User: The site on this antibiotic biosynthesis monooxygenase from Oceanidesulfovibrio marinus mixes greasy helix side chains, exposed strand backbone and charged groups. How can a nanobody cover the hydrophobic surface while giving the polar groups partners in place of the water they lose?

The target sequence is: MIVWHSLWQRRLVRAAHSHAKEHATRRPLMSNEPVIVLAMLKFKGPIPQSVLDYLPEVVAKTRAEEGCNSYVPHVPMDGEANQIYLHESWRSKEDLDIHLKTPHLQKLVEVAGPHLAADLDVTLWKSAL

The starting nanobody is: QVQLQESGGGLVQAGGSLRLSCAASGSISNIEQMTWYRQAPGKQREWVATMILRVLKVYASSVEGRFTLSRDNAKNTVYLQMNSLKPEDTAVYYCNLKQSGVKYWGQGTQVTVSS

Backbone model:
């Protein structure tokens, strides 16, 4: 329940989110442009062993999806590892939608979900160049 | 601007059910998350459940198996079906929508579970 206070420590993430969206073009993003996903998973304590054990499998299966350009989980550089930051690139919004329905992603939600301290922080981006 | 309208709260006996609705209107584009929070008197606001990218459903451990998210495909509306309600589920339930990194809040709807 203390997720609100840890989010204060992430002020730079909020600023990046708002700035990136102001550079979006006026044309629809639903076409063939790559879609970037930034997702933060924060756990009640250290990253559960069940999540760590499954992570290699979900990463491998996700990277094998035709629409996946990249899929990279990260942990904090310093301090206790109680969060995972996912940086993802998808060929299209439609391919991301397919990914969201896959069994390997659904299993990640099943394994990680009970241990999350707060709502996820997921944002969508497009390349500025 | 985005506006959120919550509904479906009320008084129910323990073991009963309620369905909350959160309808979003205004300048809707690529919704990143629609989230339910709750706050009981004297307690901090607590995450309940999130629908991510209109598809992925994630639940807090305290409600897993009892609460279910769904949505109306024709509307920007998310539902929270609350079954097997307990007195400790008593709270004001708030809907939140995140779009373009910006969070919008509803006014909340009261849920009271009596024994």
């Amino acid at each position: 329940m203390i997720v609100w206070h840890s989010l204060w420590q992430r002020r730079l993430v909020r600023a990046a989110h708002s700035h990136a969206k102001e550079h979006a073009t006026r044309r629809p993003l639903m076409s063939n442009e790559p879609v970037i996903v930034l997702a933060m998973l924060k756990f009640k304590g250290p990253i559960p062993q069940s999540v760590l054990d499954y992570l290699p499998e979900v990463v491998a299966k996700t990277r094998a999806e035709e629409g996946c350009n990249s899929y990279v989980p990260h942990v904090p550089m310093d301090g206790e590892a109680n969060q995972i930051y996912l940086h993802e690139s998808w060929r299209s919004k439609e391919d991301l939608d397919i990914h969201l329905k896959t069994p390997h992603l659904q299993k990640l939600v099943e394994v990680a979900g009970p241990h999350l301290a707060a709502d996820l922080d997921v944002t969508l981006w497009k390349s500025a160049l | 601007q985005v506006q959120l309208q919550e509904s479906g709260g009320g008084l129910v006996q323990a073991g009963g059910s309620l369905r909350l609705s959160c309808a979003a209107s205004g300048s809707i584009s690529n919704i990143e998350q629609m989230t339910w929070y709750r706050q009981a008197p004297g307690k901090q606001r607590e995450w309940v459940a999130t629908m991510i990218l209109r598809v992925l459903k994630v639940y807090a451990s305290s409600v897993e198996g009892r609460f279910t998210l769904s949505r109306d495909n024709a509307k920007n509306t998310v539902y929270l079906q609350m079954n097997s309600l307990k007195p400790e589920d008593t709270a004001v339930y708030y809907c939140n929508l995140k779009q373009s990194g910006v969070k919008y809040w509803g006014q909340g709807t009261q849920v009271t579970v009596s024994s």

Reply: We can examine that one replacement at a time, comparing each with the template, the best design so far. All structures and binding changes here are computed predictions, not experimental observations. Residues are numbered sequentially along each chain, not by an antibody scheme.

User: The first step is Q33R, in the binder's CDR1. What happens?

Reply: Predicted binding is much weaker. Gln33 hydrogen-bonds to the backbone of the target's Leu120 and Val122 and rests against Val122. With arginine, the nanobody has no reliable placement. A glutamine amide can both donate and accept hydrogen bonds, whereas the longer arginine side chain only donates, so it probably cannot reproduce that pairing.

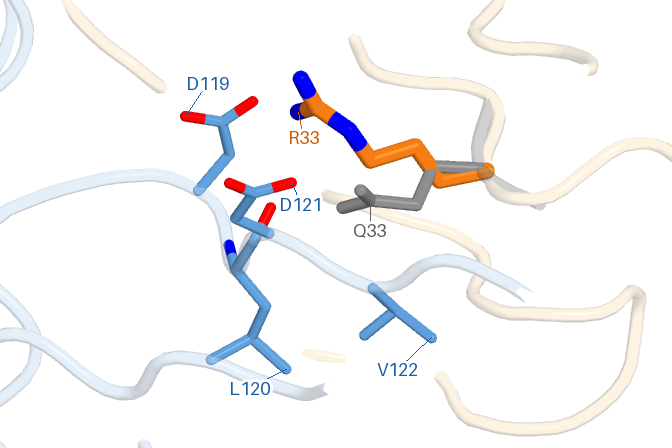
Q33R overlaid on the template's pose near target Asp119 to Val122, with the old side chain gray, the new one orange and target residues blue. These views use one predicted model apiece and draw its polar contacts as dashes; some don't hold up in repeat predictions, and the text doesn't count them.

User: What about its CDR1 neighbour, with M34L?

Reply: The design ranks far lower. Met34 has no consistent contact with the target, yet the leucine variant yields no dependable complex. Contacts do not explain this. This position usually faces the nanobody's core, so a branched side chain might disturb the loop's support.

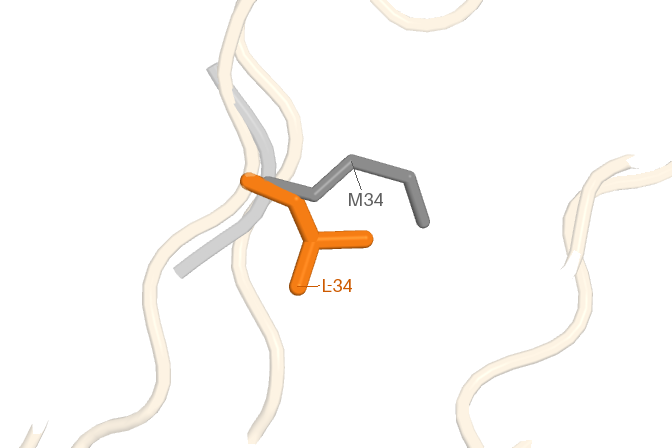
M34L overlaid on the template's pose, with no target residue near enough to draw.

User: How does I52S fare in CDR2?

Reply: The modelled interaction gets much weaker. Ile52 lies against the target's Leu120 and Val122, and with serine the binding arrangement becomes uncertain. A small hydroxyl-bearing side chain would presumably leave those hydrophobic residues poorly covered.

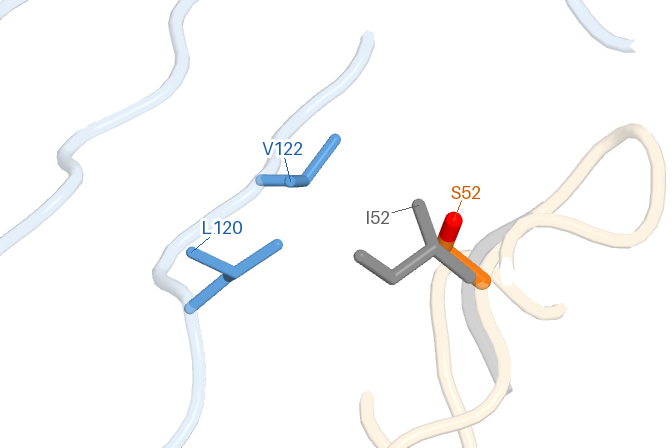
I52S overlaid on the template's pose, beside target Leu120 and Val122.

User: Back at position 33, what does Q33K do?

Reply: It ranks far below the template. Lysine gives no trustworthy pose in place of glutamine's hydrogen bonds to the target strand. Both positive replacements fare badly despite the target's nearby Asp119 and Asp121, which suggests that matching the backbone matters more here than complementing charge.

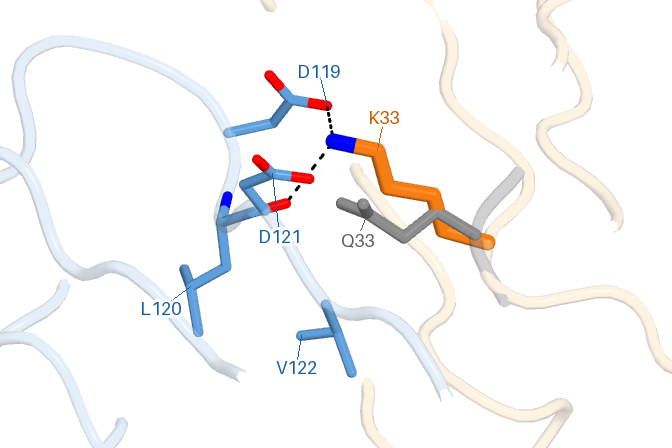
Q33K with target Asp119, Leu120, Asp121 and Val122.

User: And Y59F, which removes a hydroxyl in CDR2?

Reply: Predicted binding is weaker. Tyr59 only grazes the target's Gly113, and phenylalanine does the same, so the contacts leave the drop unexplained. The hydroxyl may help within the nanobody itself.

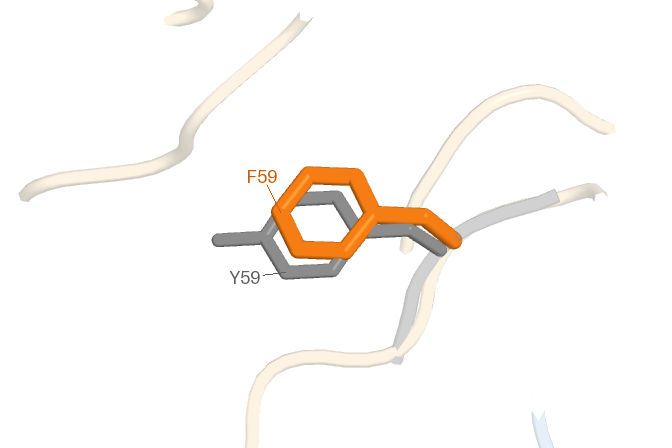
Y59F, with no target residue in drawing range.

User: Moving to CDR3, what comes of K98Y?

Reply: This step makes the modelled interaction far weaker. Lys98 forms a salt bridge with the target's Asp121 and a hydrogen bond to the backbone of Val122. The tyrosine variant cannot be placed with confidence. A neutral, rigid ring is likely a poor substitute for a flexible chain whose charged tip serves both partners.

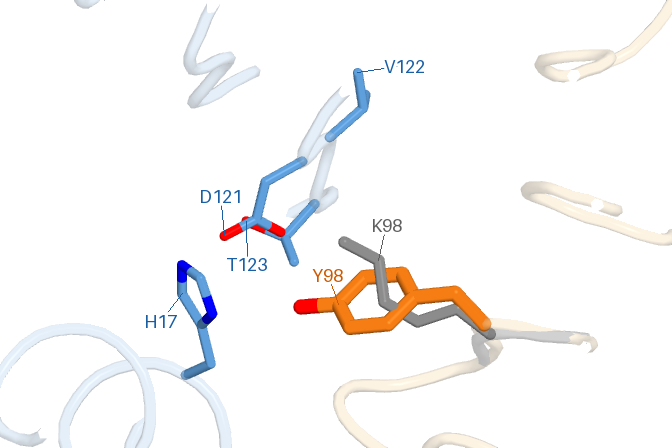
K98Y overlaid on the template's pose, near target His17, Asp121, Val122 and Thr123.

User: What is the result of K103R, also in CDR3?

Reply: Predicted binding is much stronger. Lys103 merely brushes the target's Asp119, whereas Arg103 makes a salt bridge with it. Elsewhere, the binder's Glu32 gains packing against target Val122. Since the charge is unchanged, the benefit plausibly comes from arginine's reach and its flat guanidinium group, which pairs well with a carboxylate. This design becomes the template.

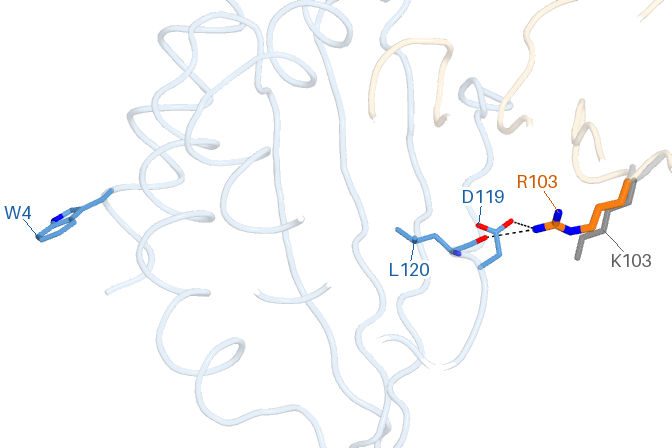
K103R with target Trp4, Asp119 and Leu120.

User: With Arg103 in place, how does K98N turn out?

Reply: It ranks much lower. Lys98's links to target Asp121 and the Val122 backbone give way to an unresolved pose. Asparagine can hydrogen-bond, but it is short and uncharged. Taken with tyrosine, this suggests that the position needs a positive charge with enough reach, even when Arg103 supplies a salt bridge nearby.

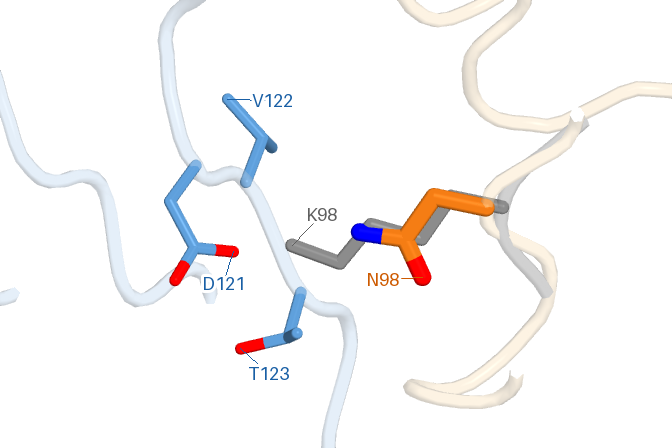
K98N overlaid on the template's pose, beside target Asp121, Val122 and Thr123.

User: What does V58Y do in CDR2?

Reply: The modelled interaction gets considerably weaker, a large drop. Val58 nestles against the target's Val109 and Leu120. Tyrosine still touches Leu120 and adds a hydrogen bond to its backbone, but loses Val109, while the binder's framework Trp47 loses its contact with target Leu116. The larger ring seems to disrupt the surrounding hydrophobic fit, at a cost the new hydrogen bond does not repay.

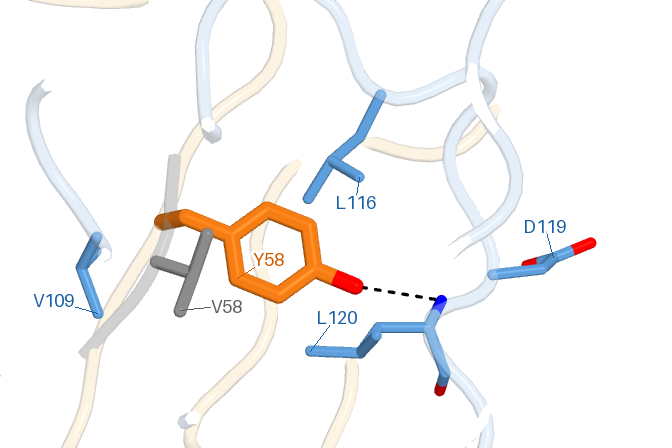
V58Y among target Val109, Leu116, Asp119 and Leu120.

User: How about E32H in CDR1?

Reply: Predicted binding is far weaker. In the template, Glu32 runs along the target's Val122, Thr123 and Leu124 and hydrogen-bonds to the Leu124 backbone. Histidine leaves no convincing docked arrangement. Its ring probably cannot follow the strand and accept that hydrogen bond as the flexible glutamate does.

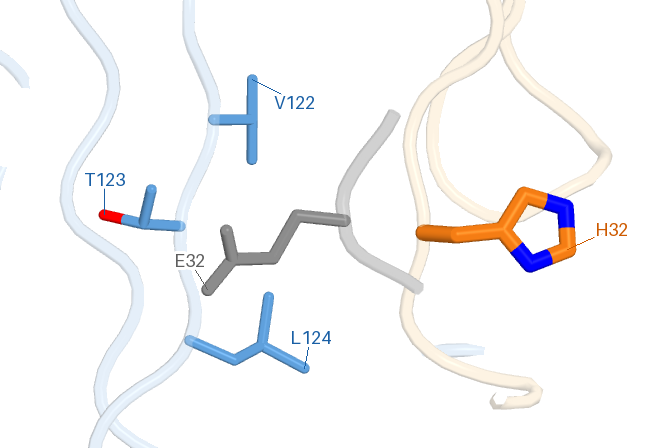
E32H alongside target Val122, Thr123 and Leu124.

User: Where does L56Y, in CDR2, leave the design?

Reply: Far lower in the ranking. Leu56 fits against the target's helical Leu100, Leu105 and Val109, and with tyrosine the complex is no longer well defined. A long, flat ring with a polar tip may be the wrong shape for this aliphatic patch.

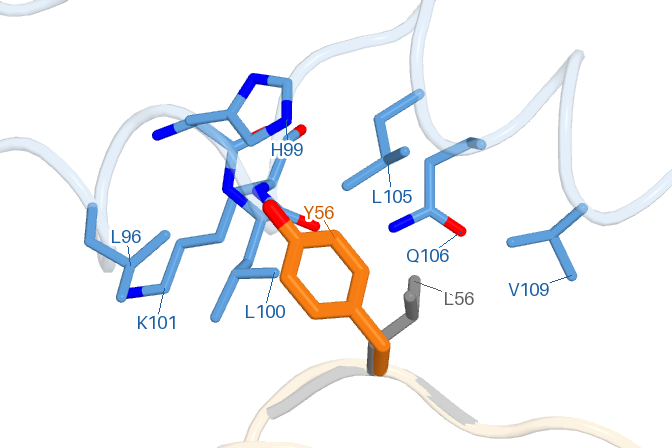
L56Y overlaid on the template's pose, with target residues including Leu100, Leu105 and Val109.

User: And L53A, in the same loop?

Reply: The modelled interaction becomes much weaker. Leu53 spans the target's helix and strand, touching Leu96, Leu100 and Leu124. No secure pose emerges with alanine, whose methyl group is presumably too small to fill the space between them.

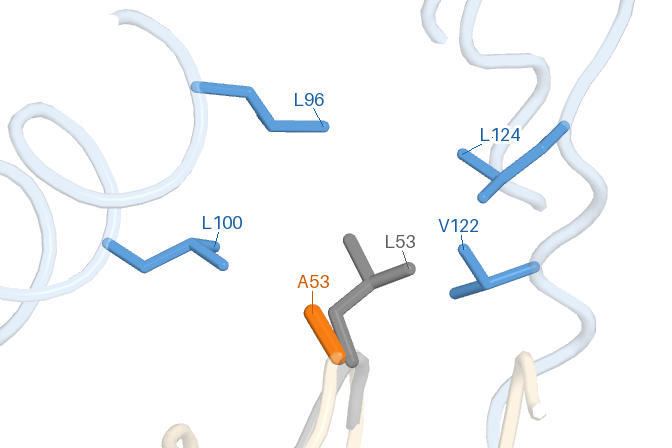
L53A overlaid on the template's pose, near target Leu96, Leu100, Val122 and Leu124.

User: What happens at position 56 with L56S?

Reply: Predicted binding is much weaker here too. Serine removes the bulk that meets target Leu100, Leu105 and Val109, and the nanobody's placement becomes doubtful. With both a larger and a smaller side chain faring poorly, the patch appears to prefer something nonpolar and about leucine's size.

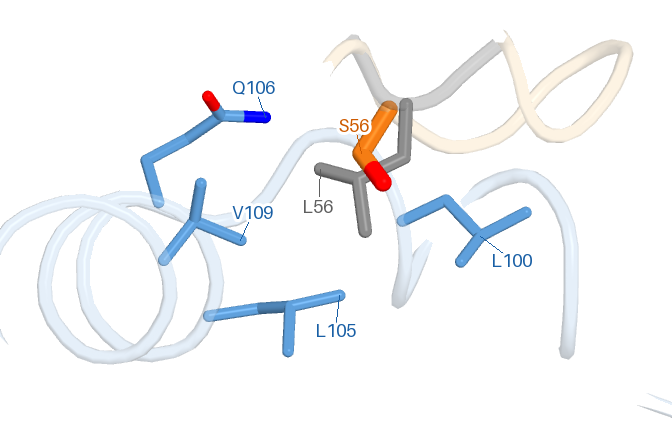
L56S overlaid on the template's pose, by target Leu100, Leu105, Gln106 and Val109.

User: Returning to position 32, what does E32T give?

Reply: A design that ranks far lower. Threonine still packs against the target's Val122 and Leu124, but loses Thr123, and its backbone hydrogen bond goes to Val122 instead of Leu124. Meanwhile, the binder's Lys98 loses its own hydrogen bond to Val122. The shorter side chain may be rearranging the network along the strand. Both this and histidine point to a need for glutamate's reach, and perhaps its charge.

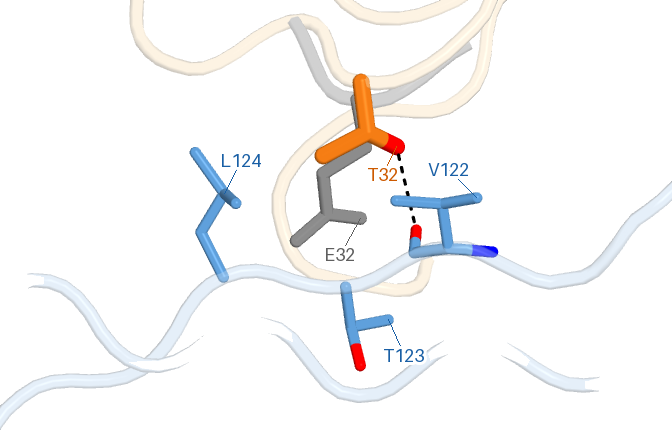
E32T next to target Val122, Thr123 and Leu124.

User: What is the effect of V55I in CDR2?

Reply: The modelled interaction gets stronger. Val55 touches the target's Leu100 and Lys101, and isoleucine keeps those contacts while also reaching Asp97. Its extra carbon likely covers more of the helix while preserving valine's branched shape. This replacement joins the template.

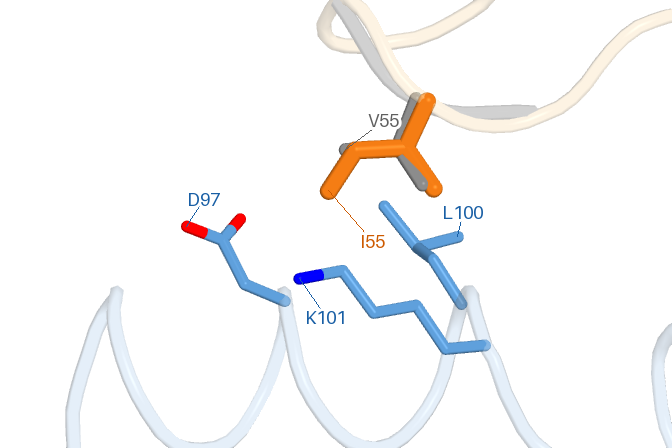
V55I against target Asp97, Leu100 and Lys101.

User: Which design comes out best overall?

Reply: The one carrying K103R and V55I. It ranks far higher than the starting nanobody and its interface is confidently predicted, though whether it really binds is unknown.

Its sequence is: QVQLQESGGGLVQAGGSLRLSCAASGSISNIEQMTWYRQAPGKQREWVATMILRILKVYASSVEGRFTLSRDNAKNTVYLQMNSLKPEDTAVYYCNLKQSGVRYWGQGTQVTVSS

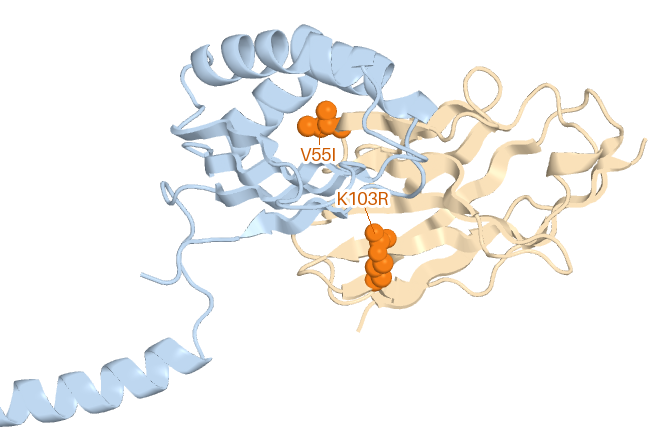
The whole final complex, with the target pale blue, the binder pale orange and the side chains changed from the start as orange spheres.

User: So what does this target want from a binder?

Reply: Along the target's stretch from Asp119 to Leu124, the predictions favor precisely placed polar groups. The binder's Glu32 and Gln33 pair with exposed backbone, Lys98 serves both Asp121 and the Val122 backbone, and arginine at 103 reaches Asp119. In the final model, the binder's Gln33, Thr35, Tyr37 and Thr50 also hydrogen-bond to that aspartate.

For the hydrophobic surface between strand and helices, they favor branched aliphatic side chains in CDR2: Ile52 on target Leu120 and Val122, Leu53 between Leu96, Leu100 and Leu124, Ile55 along the helix, Leu56 on Leu100, Leu105 and Val109, and Val58 on Val109 and Leu120. The binder's Trp47 and Ser61 extend the interface to target loops, although no step tests them.

The predictions argue against shrinking binder positions 52, 53 or 56, putting tyrosine at 56 or 58, placing a positive charge at 33 or removing it from 98, and swapping Glu32 for histidine or threonine. They also favor keeping Met34 and Tyr59, where even conservative replacements rank lower despite little direct contact with the target.